# Side-chain preferences of a minibinder against the head-to-tail stopper

The site considered on the head-to-tail stopper is a chemically mixed surface, where helices and strands present aliphatic, aromatic, acidic and basic side chains close together. A binder has to cover the nonpolar parts while leaving the polar groups either a partner or access to water. All effects on binding described here, like the structures behind them, are computed predictions and not experimental measurements.

Target sequence: MPDIYDRAKATVARNLAPRSRGGKGLELILRRTTEGEYDPETSGSTGGATIDYEGSGFRESYALKDIDGTLIKHGDFKIMISPVLLNGDDMPRPTTQDIVLFDGETYTINSVDPMDYAGLAVGFYVQARK

Starting minibinder, 86 residues: PSKRDADNFTIEILSATLHYVHDANAPGASEATKERAASILIDKMRAITEKYGFSKHYDELVRAFNENRDDALHAVMDAVERIVNQ

A model of the two together, with the target as the first chain:
């Protein structure tokens, strides 16, 4: 019998799936750039990569009462990111070094709030900034 | 309520219920902590149903939660689906 984590994750994934799959979300890309190793021959880095993780999510505005002008600024958005990729694999935990491509816009991530269940994520909220 | 309202309602209830599940299932959560988390969710359900024009369904949503606290996310979101598809 699936435990409460498996059921929670499945419920989140179903609701945040793209509309074409019956969910409420839109497709998004979590873009991760890894730094390469330092190369003393060139004084630069080599071996870095950009990886696109194709997933889905839902963007919502912050309530005006939550905007404090320091941690949460006017124009920031919350994006609720599905715990699964479009291919069914787990969405990697976003970091503030990652970029989100959503609805034709590019966002930086100011903070990540994983929706954790005993250390296992069932989704992610990110504070997105254009 | 519009389709947009129904979608926003669905996602906001999902988020509020996930916060309850997270808090109520935290390691070492006392019964007082679990009841406080439940009270917060019930208050949010009232606010969210009012916000999106689903006020007449508030009691149904709270009942689904209270009768199924050990499987709250699944039960609440099944109720939401019934509500928005009426």
């Amino acid at each position: 019998m699936p435990d409460i984590y498996d059921r929670a994750k499945a419920t989140v994934a179903r609701n945040l799936a793209p509309r074409s799959r019956g969910g409420k979300g839109l497709e998004l890309i979590l873009r991760r750039t890894t730094e390469g190793e330092y190369d003393p021959e060139t004084s630069g880095s080599t071996g870095g990569a950009t990886i696109d993780y194709e997933g889905s999510g839902f963007r919502e505005s912050y309530a005006l009462k939550d905007i404090d002008g320091t941690l949460i600024k006017h124009g920031d958005f919350k994006i609720m990111i599905s715990p699964v990729l479009l291919n069914g694999d787990d969405m990697p935990r976003p970091t503030t070094q990652d970029i989100v491509l959503f609805d034709g816009e590019t966002y930086t991530i100011n903070s990540v709030d994983p929706m954790d269940y005993a250390g296992l994520a069932v989704g992610f909220y990110v504070q997105a900034r254009k | 309520p519009s389709k947009r309202d129904a979608d926003n309602f669905t996602i906001e209830i999902l988020s509020a219920t996930l916060h309850y599940v997270h808090d109520a299932n935290a390691p070492g959560a006392s019964e007082a902590t679990k009841e406080r988390a439940a009270s917060i969710l019930i208050d949010k359900m009232r606010a969210i149903t009012e916000k999106y024009g689903f006020s007449k369904h508030y009691d149904e949503l709270v009942r689904a939660f209270n009768e199924n606290r050990d499987d709250a996310l699944h039960a609440v979101m099944d109720a939401v689906e019934r509500i928005v598809n009426q």

The starting design meets the target mainly through helix 1, which crosses the strand residues Phe58, Met80, Met115 and Tyr125, and helix 4, which lies against the target's N-terminal helix. Each candidate is compared with the baseline, meaning the best design up to that point. Substitutions always refer to the binder.

## Polar residues around the interface

The first candidate carries T10Y, at a helix 1 position where threonine rests against target Lys24. The substitution is predicted to weaken binding and is not kept. Tyr10 still touches Lys24 and hydrogen-bonds to target Asn15. Elsewhere, binder His19 and His22 meet target Met115, and the salt bridge from binder Glu81 to target Arg14 disappears. The bulky ring may shift the binder at a cost that the new contacts do not repay.

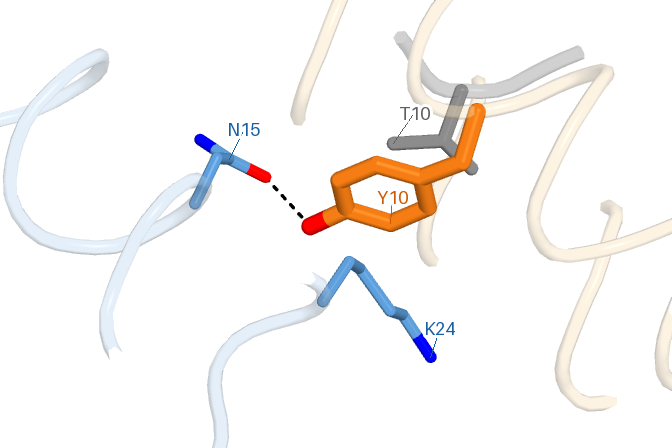
T10Y beside target Asn15 and Lys24, with the old side chain in gray, the new one in orange and target residues in blue. These views use one predicted model apiece and draw its polar contacts as dashes; the text follows the consensus of the predictions, so the two can differ.

Further along helix 1, N25Q lengthens an asparagine that only grazes target Ile4. Predicted binding is essentially unchanged, and Asn25 stays. The glutamine reaches target Tyr117, but this contact may be worth no more than the cost of ordering a flexible side chain.

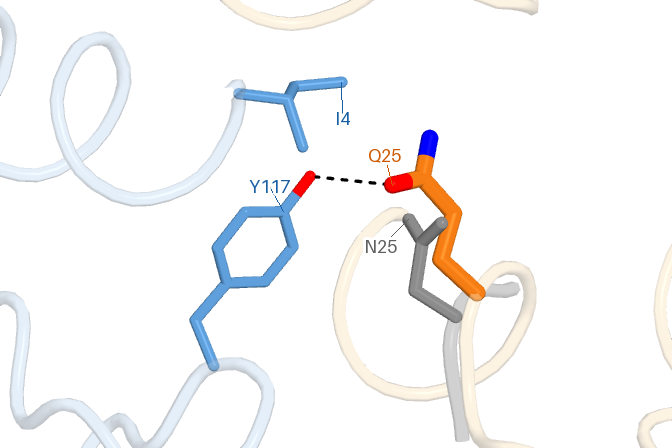
N25Q with target Ile4 and Tyr117.

On helix 4, E81Q neutralizes the glutamate that pairs with target Arg14. By the model, this candidate is about as likely to bind as the baseline, which is retained. Gln81 has no persistent contact with the target, so the salt bridge appears dispensable, as is common for ion pairs that compete with water.

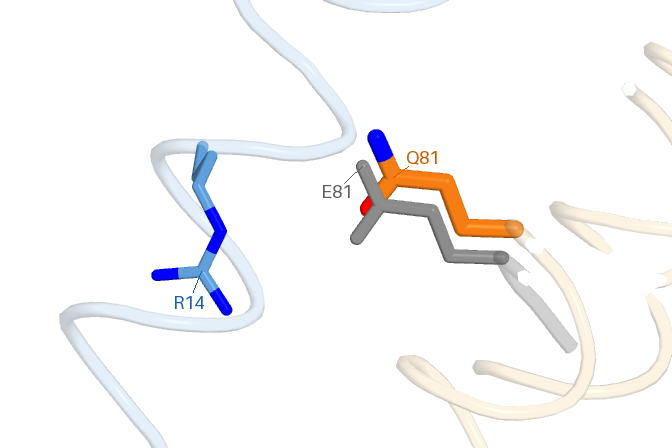
E81Q with target Arg14.

## Helix 1 opposite target Lys24, Phe58 and Glu60

E12Q makes the same exchange of acid for amide on helix 1, where Glu12 lies close to target Glu60. It is predicted to boost binding and enters the baseline. Gln12 forms a hydrogen bond to Glu60. The likely explanation is that a side chain of almost identical size replaces repulsion between carboxylates with a favorable polar contact.

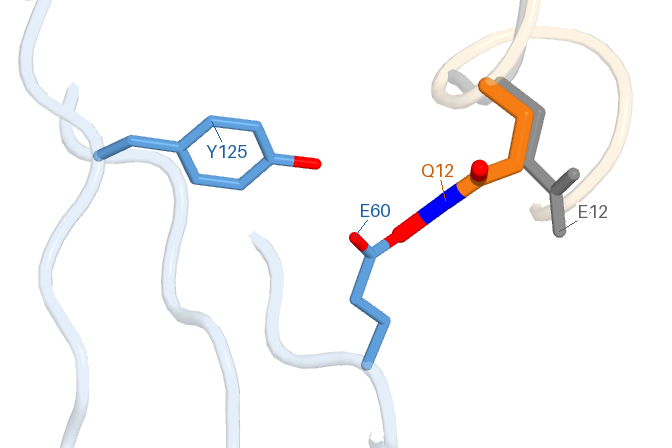
E12Q with target Glu60 and Tyr125.

One turn earlier, Asn8 lies against target Phe58, and N8H replaces its amide with an imidazole. The model finds this candidate more likely to bind, so His8 is carried forward with Gln12. The partner is still Phe58, which suggests a better version of the same contact, perhaps because the histidine ring offers the phenyl group a broader surface.

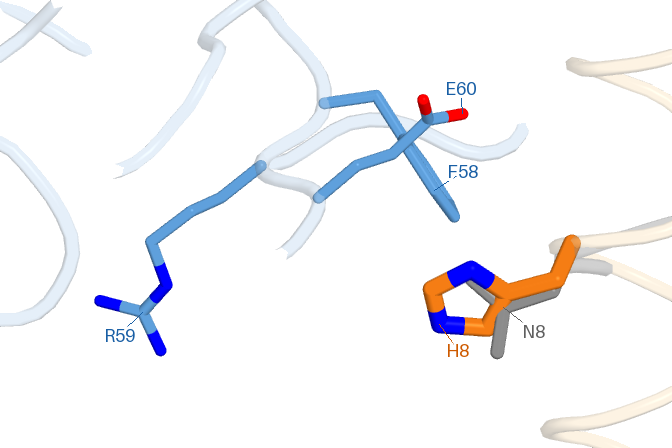
N8H with target Phe58, Arg59 and Glu60.

T10V returns to the threonine beside target Lys24 and exchanges its hydroxyl for a methyl group. It has no appreciable effect on predicted binding, and Thr10 remains. Valine touches Lys24 just as threonine does. Taken with T10Y, this suggests that compact shape matters more here than the hydroxyl.

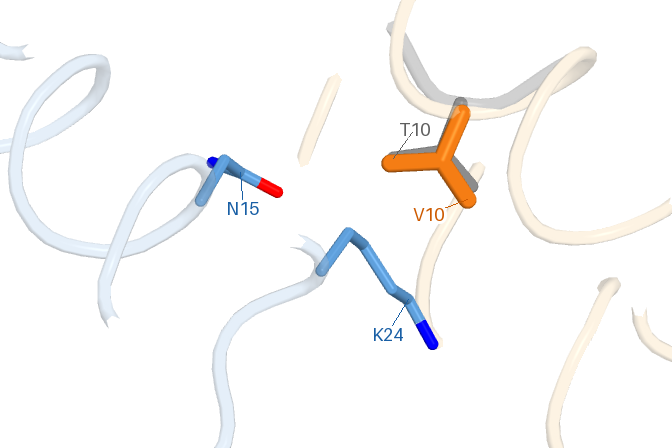
T10V with target Asn15 and Lys24.

## The target's N-terminal helix and Tyr117

H74F alters a helix 4 histidine that touches target Arg7 in the starting design but has no stable partner in the current baseline. The substitution is predicted to strengthen binding, and the baseline becomes N8H+E12Q+H74F. Phe74 sits against target Ile4, Arg7 and Ala8, whose aliphatic surfaces plausibly suit a nonpolar ring better than an imidazole.

Helix 1 adjusts as well. Binder Ile11 gains target Asn15 and Met80 as binder Leu14 loses them, binder Leu18 leaves target Val12, and binder His22 hydrogen-bonds to target Asp116. Some of the benefit may therefore arise away from the substituted position.

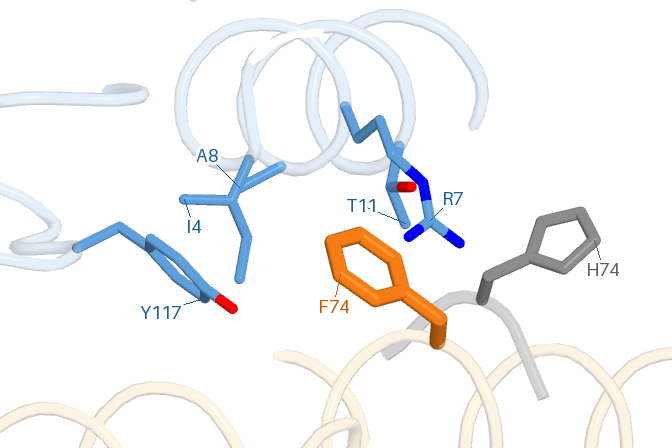
H74F with target Ile4, Arg7, Ala8, Thr11 and Tyr117.

On helix 1, V21Y puts an aromatic ring in place of a valine that contacts target Tyr117. It is predicted to diminish binding and is set aside. Tyr21 only brushes target Ile4 and Tyr117, while binder Leu73 loses Tyr117 and binder Phe74 loses Ile4. The larger residue seems to disturb the packing of helix 4 without establishing much of its own.

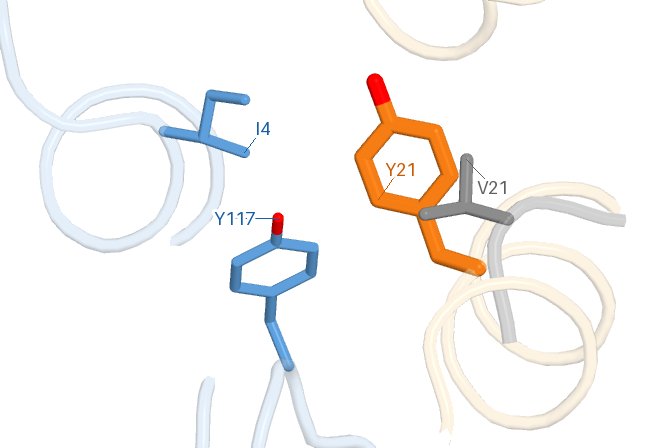
V21Y with target Ile4 and Tyr117.

## Along the face of helix 1

S15T adds a methyl group to a serine that lies against target Tyr125 and hydrogen-bonds to it. This candidate is less likely to bind, by the model, and Ser15 is kept. Although threonine also has a hydroxyl, it loses Tyr125 and makes only glancing contact with target Met80. Binder His22 also parts from target Asp116. The added branch may prevent the close approach that serine allows.

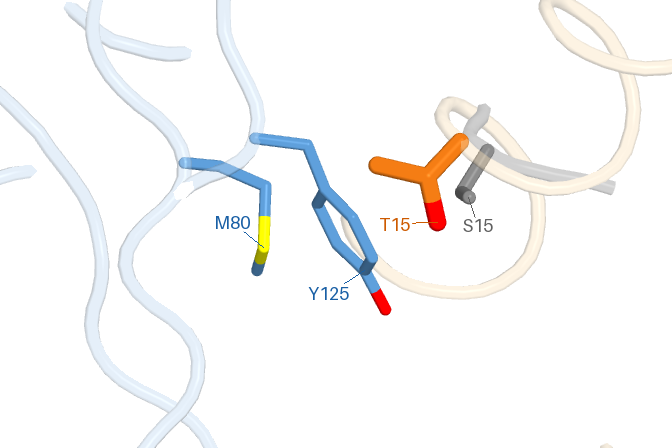
S15T with target Met80 and Tyr125.

Asp7 forms a salt bridge with target Arg19 and touches target Lys24 and Phe58; D7Y replaces it with an uncharged aromatic residue. Predicted binding stays about level, and the baseline does not change. Tyr7 lies against the same target residues, and binder Lys3 is no longer close to the like-charged Arg19. These changes may roughly compensate for the lost ion pair.

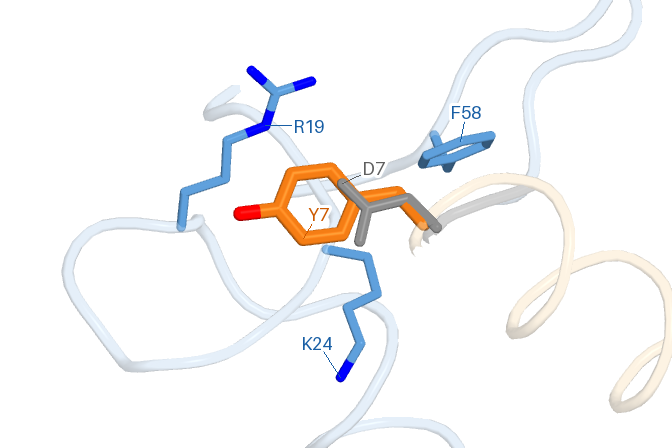
D7Y with target Arg19, Lys24 and Phe58.

L18H introduces a polar ring where leucine meets target Met115. The model predicts weaker binding, so Leu18 stays. His18 keeps the Met115 contact and hydrogen-bonds to the backbone of target Asp116, but binder His22 loses its own bond to that residue. In effect one polar contact is traded for another, while the methionine probably loses a better-matched hydrophobic neighbor.

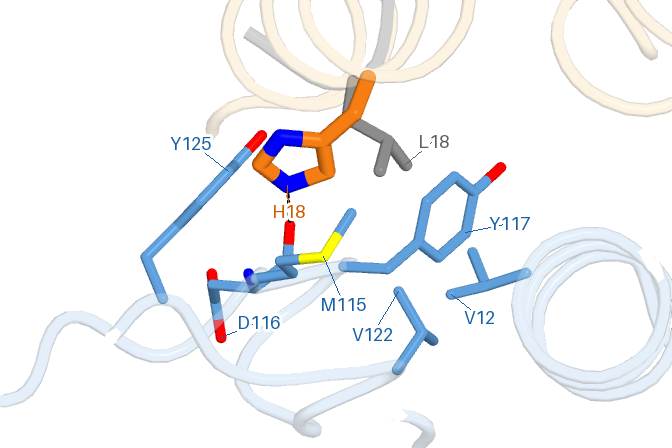
L18H with nearby target residues, including Val12, Met115, Asp116 and Tyr117.

I11Q places an amide at a position where isoleucine is surrounded by target Asn15, Lys24, Phe58 and Met80. It is predicted to diminish binding sharply and is discarded. Gln11 hydrogen-bonds to the Asn15 backbone and still touches Lys24 and Phe58, but no longer Met80. The hydrogen bond apparently falls well short of paying for the lost nonpolar packing and for stripping water from the amide.

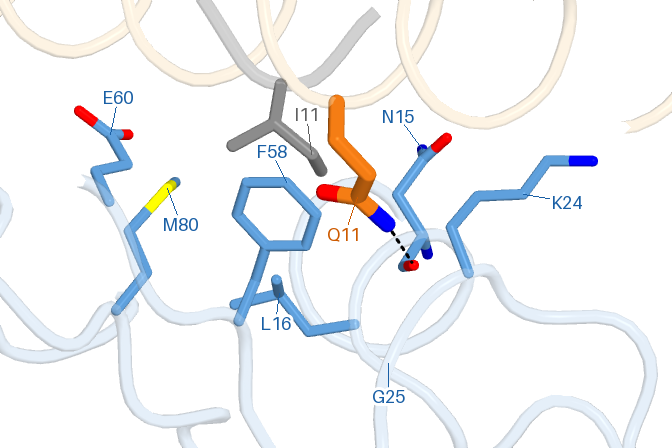
I11Q among target residues including Asn15, Lys24, Phe58 and Met80.

One turn on, L14R exchanges the leucine that rests on target Val12 for arginine. By the model, the candidate is far less likely to bind, and Leu14 is retained. The complex cannot be placed reliably, so no new contacts can be described. A reasonable inference is that a long, charged side chain cannot be accommodated on this nonpolar part of the target.

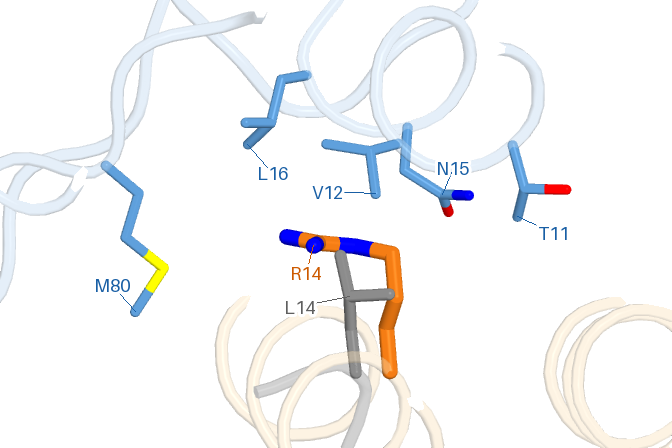
L14R with target Thr11, Val12, Asn15, Leu16 and Met80.

H22P replaces the histidine that contacts and hydrogen-bonds to target Asp116. The substitution is predicted to weaken binding greatly and is not carried forward. Pro22 touches target Tyr117 instead, while binder Ile11 loses target Asn15 and Met80 and binder Leu73 loses Tyr117. Proline lacks the backbone NH needed for helical hydrogen bonding, so distortion of helix 1 may compound the loss of the Asp116 bond. This candidate cannot separate the two effects.

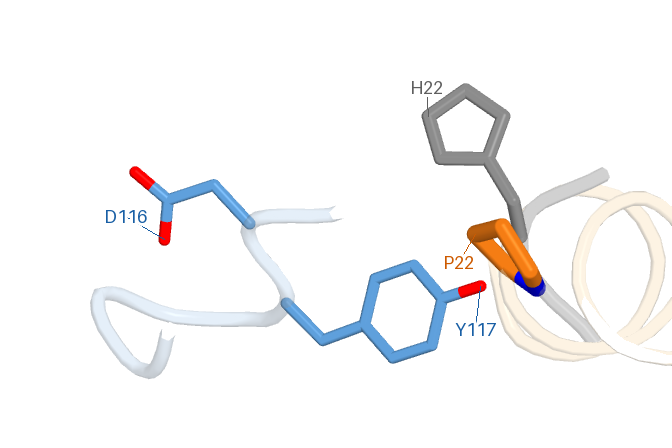
H22P with target Asp116 and Tyr117.

S15D puts a carboxylate in place of the serine hydroxyl that bonds to target Tyr125. It is predicted to diminish binding, leaving the baseline as it is. Asp15 preserves a hydrogen bond to Tyr125 but not the close packing, and binder Phe74 loses target Ile4 and Ala8. Desolvating the charge may contribute, although the simplest reading of both S15T and S15D is that this position favors a very small side chain.

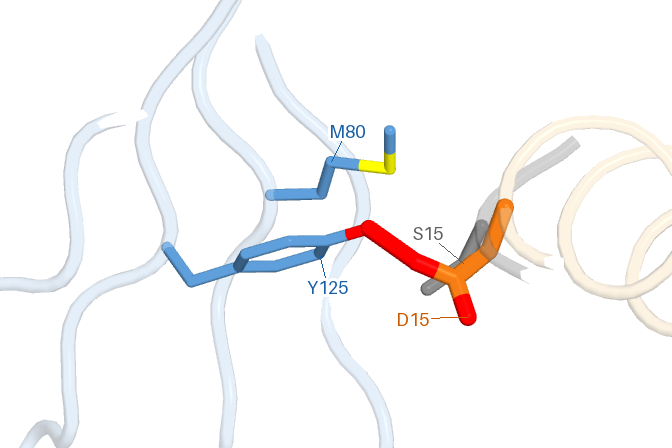
S15D with target Met80 and Tyr125.

## The binder's N-terminus and helix 4

R4E reverses a charge near the start of helix 1, where Arg4 has no lasting contact with the target. The effect on predicted binding is negligible, and Arg4 is kept. Glu4 likewise finds no partner, consistent with a position that mainly faces solvent.

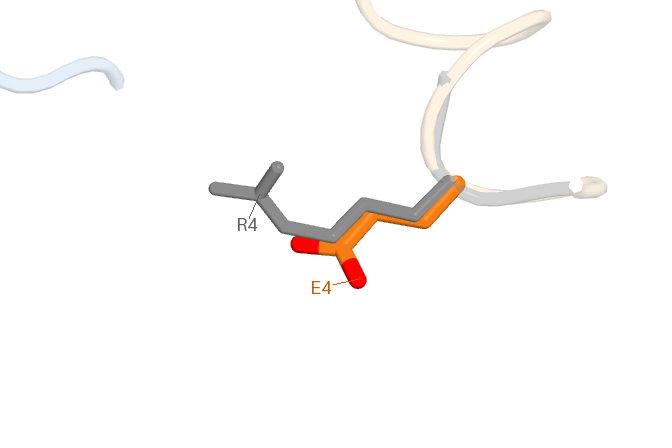
R4E, with no target residue near enough to be drawn.

F74W enlarges the helix 4 ring that lies against target Ile4, Arg7 and Ala8. The model makes this candidate less likely to bind, and Phe74 stands. Trp74 retains only Arg7, and binder Ile11 loses target Asn15 and Met80, although binder Asp71 gains a salt bridge to Arg7. Across the residues tried here, phenylalanine seems the best match, being less polar than histidine and less bulky than tryptophan.

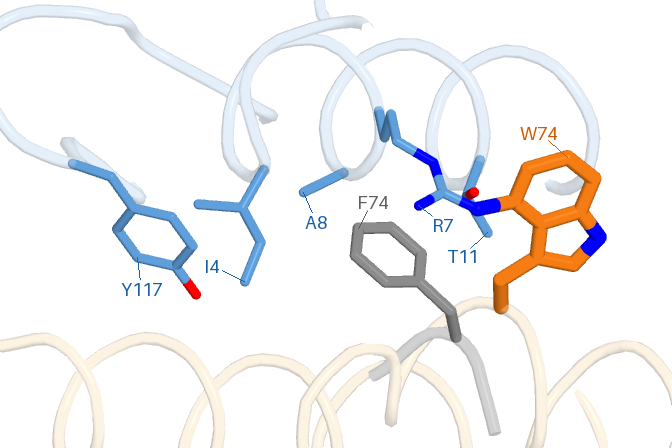
F74W with target Ile4, Arg7, Ala8, Thr11 and Tyr117.

## The interface as a whole

The best design is N8H+E12Q+H74F, which by the model is far more likely to bind than the starting design. Its interface is predicted with confidence.

Final sequence: PSKRDADHFTIQILSATLHYVHDANAPGASEATKERAASILIDKMRAITEKYGFSKHYDELVRAFNENRDDALFAVMDAVERIVNQ

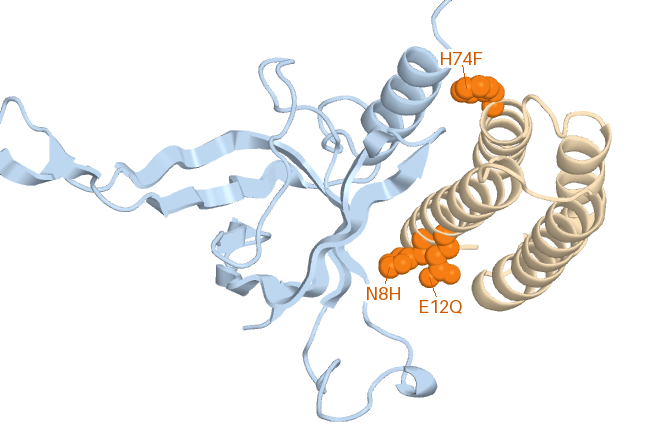
The final complex, with the target in pale blue, the binder in pale orange and the side chains changed by N8H+E12Q+H74F as orange spheres.

The predictions favor an aliphatic stripe along binder helix 1, with Ile11 against target Phe58 and Met80, Leu14 against Val12, Leu18 against Met115 and a compact Val21 against Tyr117. Beside it, they favor polar binder residues matched to their target partners: His8 on Phe58, neutral Gln12 at Glu60, small Ser15 at Tyr125 and His22 at Asp116. On helix 4, a phenyl ring at position 74 best suits target Ile4, Arg7 and Ala8. Binder Leu73 and Met77 also contact the target but are untested. Binder positions 4, 7, 25 and 81 tolerate the substitutions tried, and position 10 accepts threonine or valine.

The predictions argue most strongly against a polar residue at binder position 11, a charge at 14 and proline at 22. They also disfavor an acid facing target Glu60, histidine at binder position 18, and the bulkier replacements tried for Thr10, Ser15, Val21 and Phe74. In these models, a new hydrogen bond helps where it replaces a repulsion, but does not make up for disturbed nonpolar packing.